# Reading a minibinder interface on a Thomasclavelia VRR-NUC protein

The residue to get your bearings from is a phenylalanine on one of the target's strands, with an arginine-bearing helix and a helix rich in polar side chains nearby. The target is a VRR-NUC domain-containing protein from Thomasclavelia, and the sequence may be just one domain of it.

Target: MNPETKLQNEIMVKMSELGCIPMRRNVGLFYTQNMIPIHIGTEGEPDIEIICPNGKVLWYEIKTKKGVTRDKQDRFHNELRKLGHLVFVVRSVEQAEQIYNTYVGQTT

Starting minibinder: GAEELVRRAARAANAAAKNGSQAAVISIIAVINEVITDIGKDDPETKRFLTLLKAELPKFPLPAEDRAHVEKYIDSYL

Here is the predicted structure of the unmutated complex.
Amino acid sequence: MNPETKLQNEIMVKMSELGCIPMRRNVGLFYTQNMIPIHIGTEGEPDIEIICPNGKVLWYEIKTKKGVTRDKQDRFHNELRKLGHLVFVVRSVEQAEQIYNTYVGQTT
Amino acid sequence: GAEELVRRAARAANAAAKNGSQAAVISIIAVINEVITDIGKDDPETKRFLTLLKAELPKFPLPAEDRAHVEKYIDSYL
Repeated sequence: MNPETKLQNEIMVKMSELGCIPMRRNVGLFYTQNMIPIHIGTEGEPDIEIICPNGKVLWYEIKTKKGVTRDKQDRFHNELRKLGHLVFVVRSVEQAEQIYNTYVGQTT
Repeated sequence: GAEELVRRAARAANAAAKNGSQAAVISIIAVINEVITDIGKDDPETKRFLTLLKAELPKFPLPAEDRAHVEKYIDSYL
């Protein structure tokens, strides 16, 4: 299992423990029986969409260290941010939790 | 040094601000996360960087609410 997949799994577990519903974003092209293309997701979507308490949503892109976002990820992330969405690059479970504490956790 | 890391955060925030203040705050947190990952959260240089960044935040292109979020995030590591 590559380091990014391992970290993604660990972050999903942590966010569930915090009371969120983390969801992996599957992106791809799919074809019906009649060869009609159906796009699932949008190219460049962050790795995880996290449904949080109080109507908050966090989006996490997972990078283990020197991984960089690609041009299409950069463009899509910026469009989400223009709409006001919280899209973060996280490199550890601790960072994922501290972002949650910063933007969501004070509601207790 | 810590001063150059703060200038890097400022450059990232200013470049991202064209996409809104949300993009600017997220860019600052991305630099913080990279520094913590690369240098270590307990390293004196990381602590110096975070202290300087917090002091310089009023100069960044951030509304008060967004600045408060960055400050809270920094404080979680100080």

The 78-residue binder met this site mainly through helices 2 and 4. Each trial was made on the best design so far, which I call the reference. All structures and changes in binding here were computed, and none was measured.

## 1. K72Q

With K72Q, predicted binding went down sharply. Binder K72, on helix 4, had hydrogen-bonded to the backbone of target N101 and rested against T102. The variant could not be placed reliably on the target. Glutamine is shorter and uncharged, so it may be a poor substitute for lysine beside a backbone carbonyl.

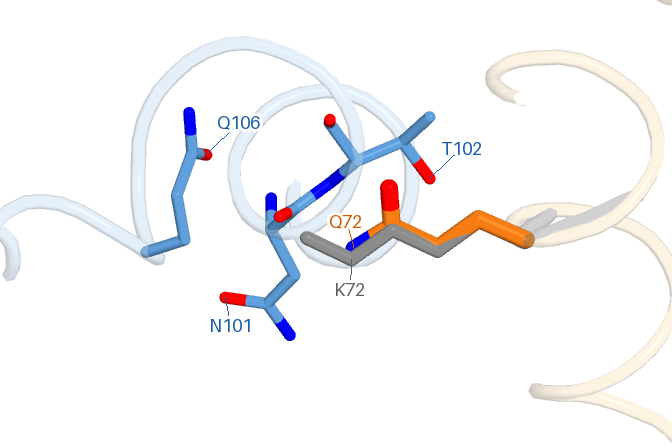
K72Q overlaid on the earlier pose, with the old side chain gray, the new one orange, and target N101, T102 and Q106 blue. The close-ups each come from a single predicted structure, whose polar contacts are dashed; some don't hold up in repeat predictions, and the text doesn't count them.

## 2. K72M

K72M gave a far looser predicted binder than the reference, again without a trustworthy pose. Methionine keeps a long, flexible chain that could lie against target T102, but cannot donate a hydrogen bond to N101. Together with the glutamine result, this suggests that lysine's charged tip mattered.

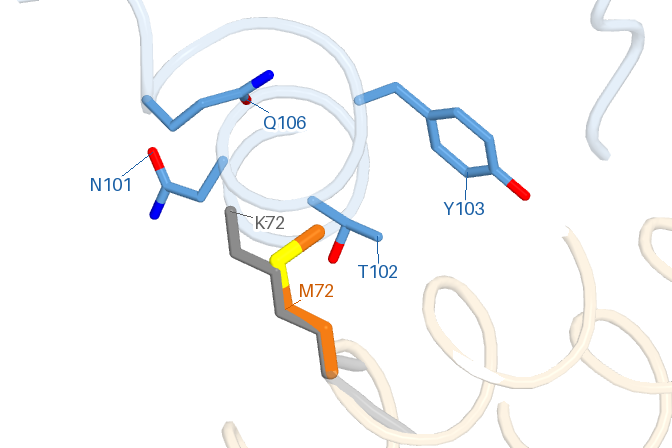
K72M overlaid on the earlier pose, beside target N101, T102 and Y103.

## 3. A30D

When A30D was made, the binder was predicted to bind better. Alanine at this helix 2 position had no consistent partner, whereas aspartate formed a salt bridge with target R81 and a hydrogen bond to the V89 backbone. These polar links apparently outweighed the loss of packing between binder I26 and target V87. This design became the reference.

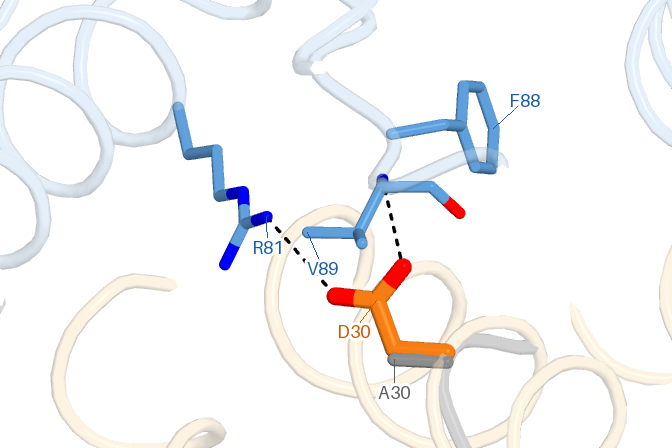
A30D with target R81, F88 and V89.

## 4. I29M

In the I29M variant, modelled recognition of the target was poorer. Binder I29, on helix 2, had touched target F88 and Y103, while methionine kept only F88. A compact, branched side chain probably fitted these aromatic rings better than a flexible one.

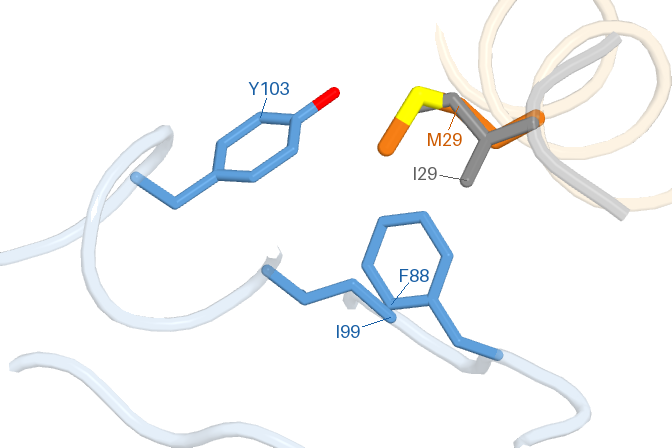
I29M with target F88, I99 and Y103.

## 5. I29Y

I29Y made predicted binding deteriorate versus the reference. Tyrosine kept contact with target F88 and Y103 and even hydrogen-bonded to the latter. Elsewhere, binder I26 regained target V87, but binder N19 lost target K82, and binder Q22 and I26 lost target L86. The larger ring may have disturbed the seating of helix 2, costing more than the new bond returned.

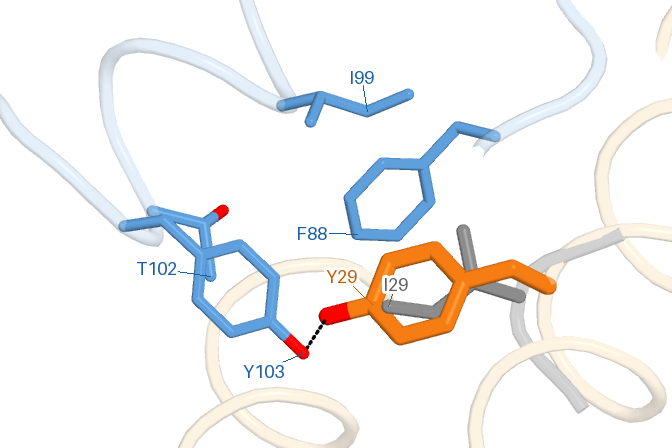
I29Y among target F88, I99, T102 and Y103.

## 6. N33Y

With N33Y, computed binding fell steeply. Binder N33, on helix 2, had hydrogen-bonded to the backbone of target V89, while lying against Q95 and bonding to it through its own backbone. The variant had no dependable pose. A small amide suits the exposed backbone of a strand, and tyrosine was probably too bulky to take its place.

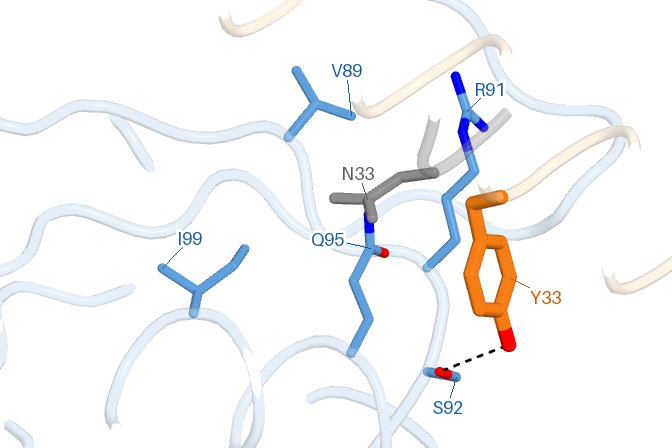
N33Y with target V89, R91, Q95 and I99.

## 7. H69A

H69A produced a looser predicted binder than the reference. Histidine on helix 4 had covered target T102 and Y103, but alanine reached only Y103. Removing the ring likely left this part of the target helix less well packed.

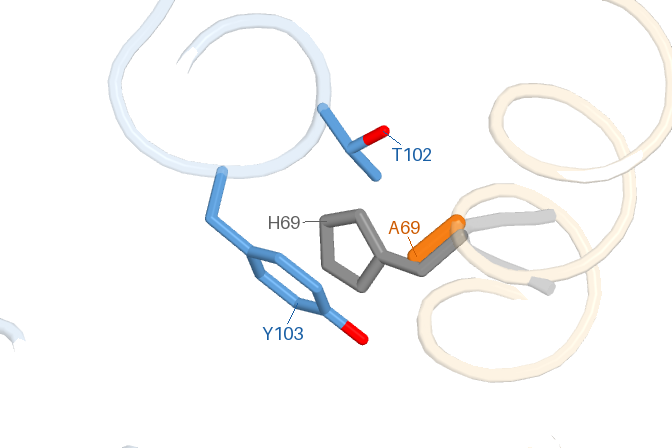
H69A beside target T102 and Y103.

## 8. Y73E

Once Y73E was made, the binder was expected to bind far worse. Binder Y73, on helix 4, had lain across target Q98, I99 and T102, and no reliable complex emerged with glutamate. The change removed a broad ring and presumably brought a charge close to the nonpolar I99.

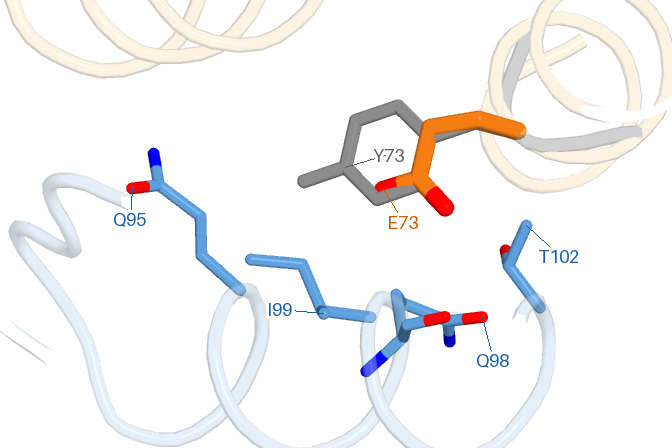
Y73E overlaid on the earlier pose, with target Q95, Q98, I99 and T102.

## 9. Y73N

In the Y73N variant, predicted recognition was poorer than in the reference. Asparagine only grazed target Q98, I99 and T102, the patch that tyrosine had covered. The penalty was milder than with glutamate, perhaps because asparagine is neutral, but it seemed too small to fill the space.

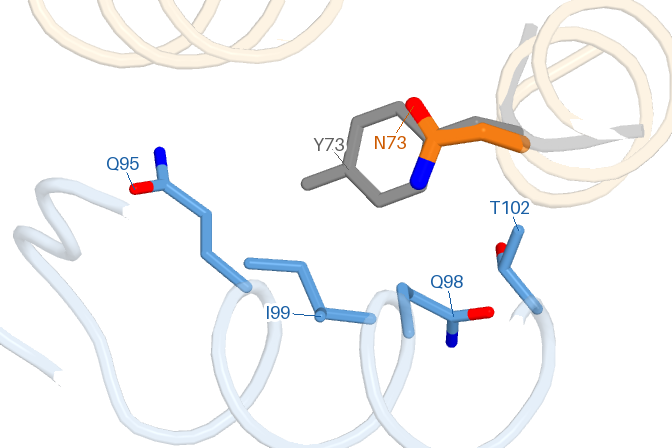
Y73N with target Q95, Q98, I99 and T102.

## 10. Q22M

Q22M weakened computed binding relative to the reference. Glutamine and methionine at this helix 2 position both sat against target L86, so the local contacts do not explain the result. Farther along, binder D30 lost its hydrogen bond to the target V89 backbone, which may have contributed.

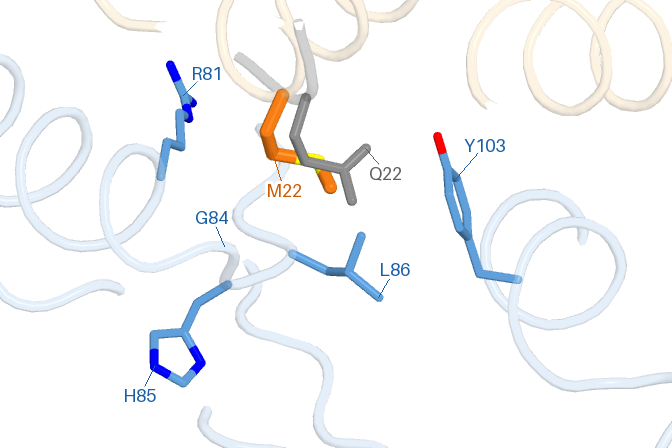
Q22M near target R81, G84, H85 and L86.

## 11. D30P and K72R

With D30P and K72R together, predicted binding dropped a long way, and the pose became uncertain. Binder D30 had engaged target R81 and V89, and binder K72 had engaged target N101 and T102. Proline removes the acid and tends to disrupt a helix, while arginine keeps lysine's charge in a different shape. Neither change was tried alone, so the blame cannot be divided.

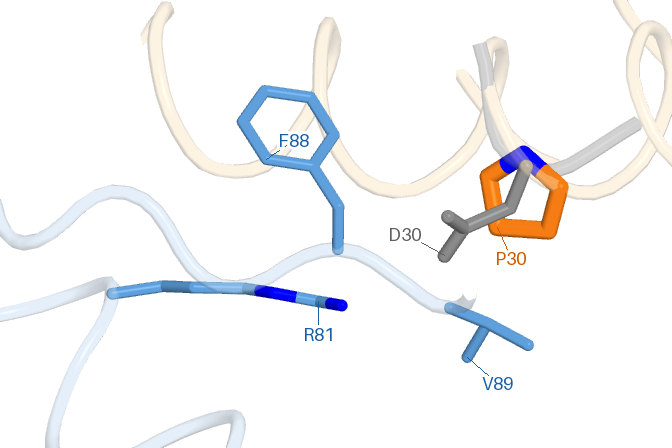
D30P overlaid on the earlier pose, with target R81, F88 and V89.

## 12. Y77I

Y77I gave a binder predicted to be about as tight as the reference. Tyrosine on helix 4 had leaned on target E94 and Q98, whereas isoleucine just brushed Q98. Hydrogen bonds from binder N33 to target V89 and from binder S76 to target Q98 disappeared, but binder E34 gained a salt bridge with target R91. The effects may have cancelled, and the change was not kept.

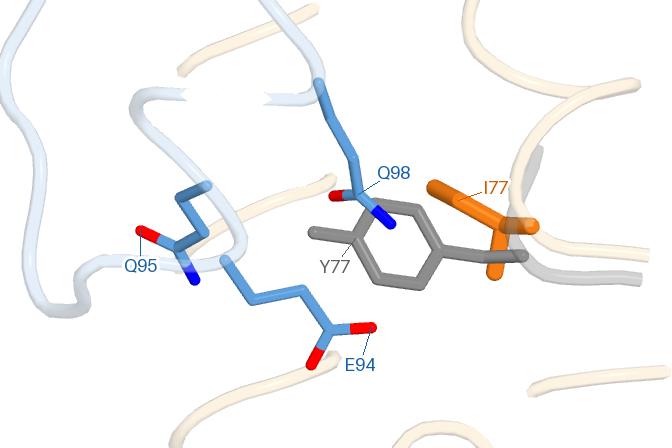
Y77I beside target E94, Q95 and Q98.

## 13. Y77W

When Y77W was made, the binder was modelled to bind better. Tryptophan kept tyrosine's contacts with target E94 and Q98 and added Q95, plausibly because its wider ring covers more of their carbon chains. The salt bridge from binder E34 to target R91 appeared again, while binder K41 lost its packing against target E94 and binder S76 its hydrogen bond to target Q98. The new reference carried A30D and Y77W.

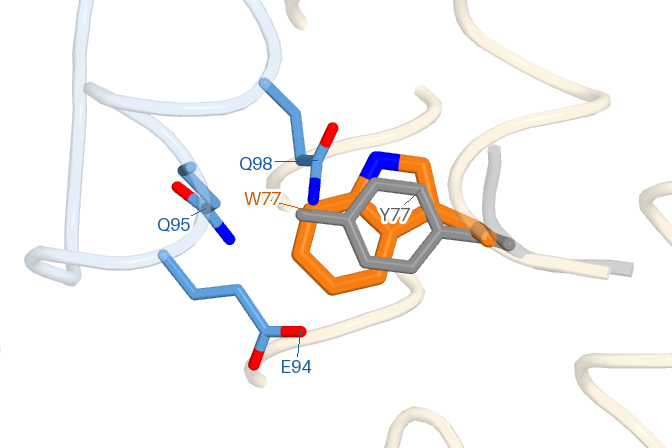
Y77W beside target E94, Q95 and Q98.

## 14. Y73H

In the Y73H variant, computed recognition was far poorer. Histidine retained contact with target Q98, I99 and T102 and added a hydrogen bond to T102, so its own contacts hardly account for the drop. Binder K41 and S76 recovered the interactions lost in trial 13, but binder N33 lost its bond to target V89, and binder E34 its salt bridge with target R91. The cost may have fallen on helix 2.

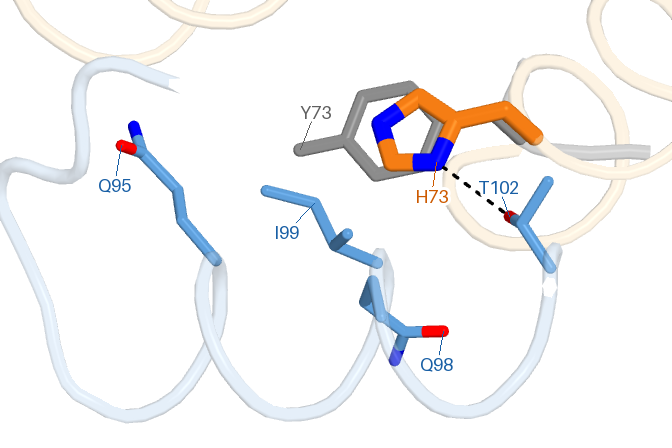
Y73H with target Q95, Q98, I99 and T102.

## 15. N33T and T37Y

N33T with T37Y made predicted binding deteriorate severely, leaving no credible pose. On helix 2, binder N33 had bonded to target V89 and Q95, while binder T37 had touched target R91 and bonded to Q95. Threonine may be too short at 33, or tyrosine too large at 37, and this trial cannot separate the two.

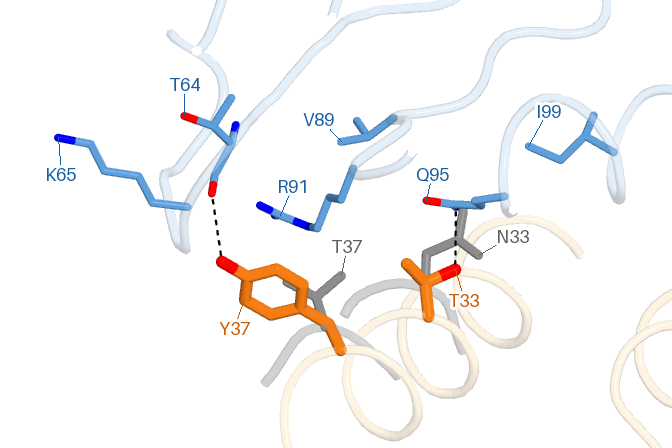
N33T and T37Y with target K65, V89, R91 and Q95.

## 16. V25Y

With V25Y, modelled binding went down heavily. Valine on helix 2 had only skimmed target Y103. Tyrosine reached target F88, but the binder shifted, and its N19, I29 and H69 lost contact with target K82, Y103 and T102, respectively. The original pose probably had no room for the ring.

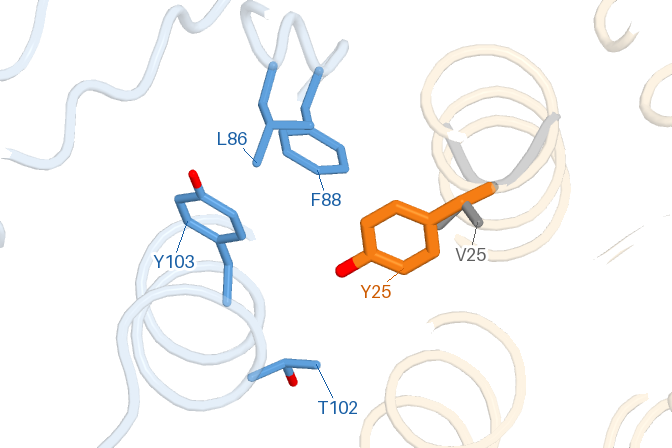
V25Y among target L86, F88, T102 and Y103.

## 17. I26F and P63S

I26F with P63S yielded a tighter predicted binder than the reference. On helix 2, isoleucine had contacted target R81, L86 and F88, while phenylalanine contacted R81, F88 and V89. Binder Q22 also gained target R81, although binder I29 lost target Y103 and binder D30 lost its salt bridge to R81.

Binder position 63, in a loop, had no lasting target contact before or after. That makes the new ring a tempting explanation, but the changes were not tested separately. Both went into the reference.

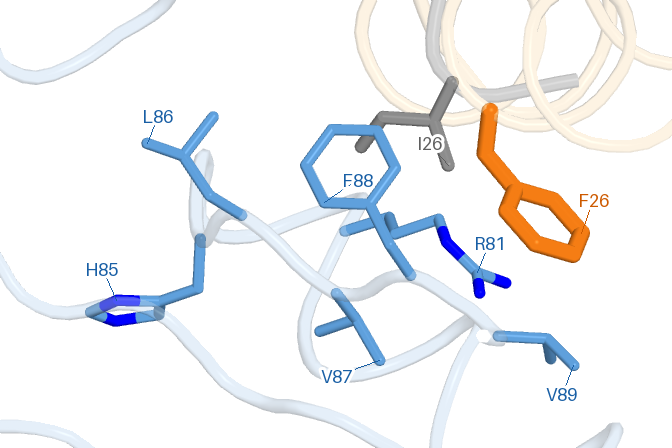
I26F with target R81, L86, F88 and V89.

## 18. W77R

Once W77R was made, the binder was predicted to bind far worse. Tryptophan had spread over target E94, Q95 and Q98, and the arginine variant could not be positioned with confidence. Although E94 offers an opposite charge, the results at 77 suggest that this patch prefers nonpolar surface.

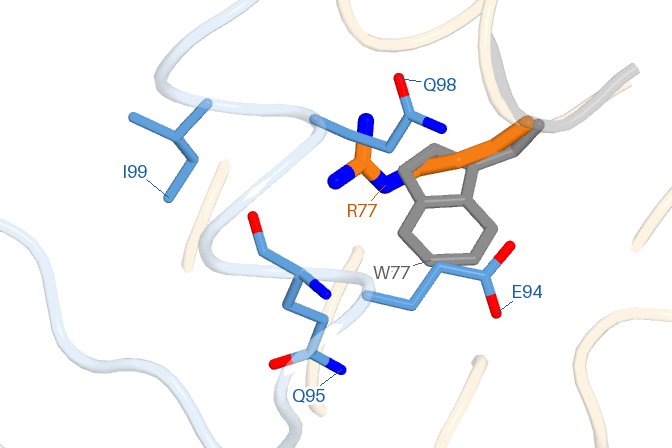
W77R overlaid on the earlier pose, with target E94, Q95 and Q98.

## 19. I29V and D30G

In the variant with I29V and D30G, predicted recognition was far poorer, and the pose was unreliable. Binder I29 had rested on target F88, while binder D30 by then made only marginal contact with target V89. Valine shortens the reach toward F88 and glycine can destabilize a helix, so either or both could be responsible.

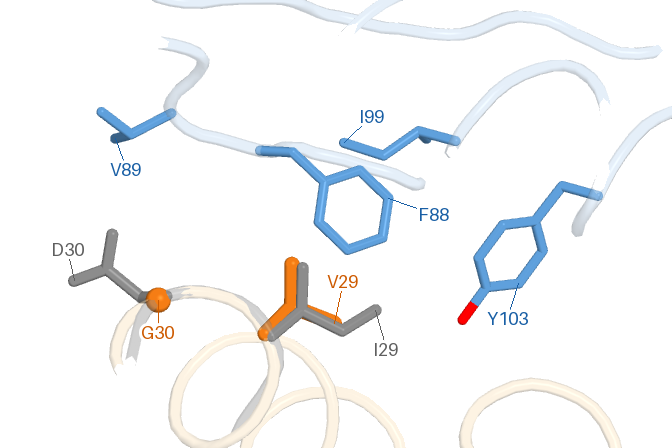
I29V and D30G overlaid on the earlier pose, with target F88, V89, I99 and Y103.

## The final design and what the target wants

The best design came from trial 17 and carried I26F, A30D, P63S and Y77W. It was predicted to bind far better than the start, with a confidently modelled interface.

Final sequence: GAEELVRRAARAANAAAKNGSQAAVFSIIDVINEVITDIGKDDPETKRFLTLLKAELPKFPLSAEDRAHVEKYIDSWL

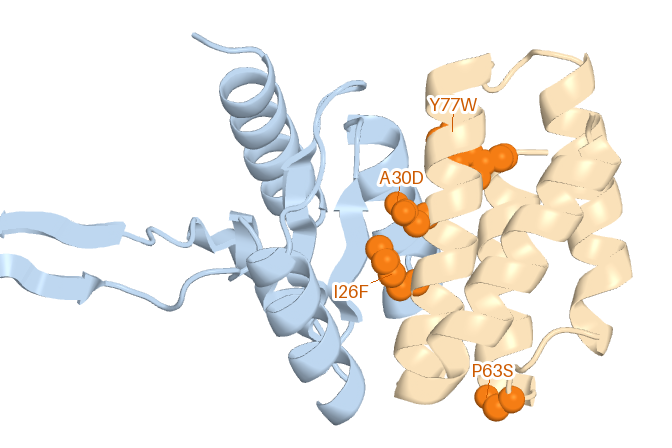
The final complex, with the target pale blue, the binder pale orange, and side chains that differ from the start as orange spheres.

On binder helix 2, the predictions favor nonpolar packing against target F88, supplied by I29 and F26, the latter tested only alongside S63. They also favor small polar residues farther along, with N33 bonding to target V89 and Q95, and T37 to Q95. Aspartate was preferred to alanine at 30, although its salt bridge did not persist.

On binder helix 4, they favor histidine at 69 against target T102 and Y103, lysine at 72 for the N101 backbone, tyrosine at 73 over Q98 and I99, and tryptophan at 77 across E94, Q95 and Q98. From a loop, binder K41 adds a salt bridge to target E94.

The predictions argue against tyrosine at binder positions 25, 29 or 33, methionine at 22 or 29, uncharged replacements at 72, smaller side chains at 69 or 73, and arginine at 77. They favor keeping both helices well seated over gaining a local hydrogen bond at the expense of contacts elsewhere.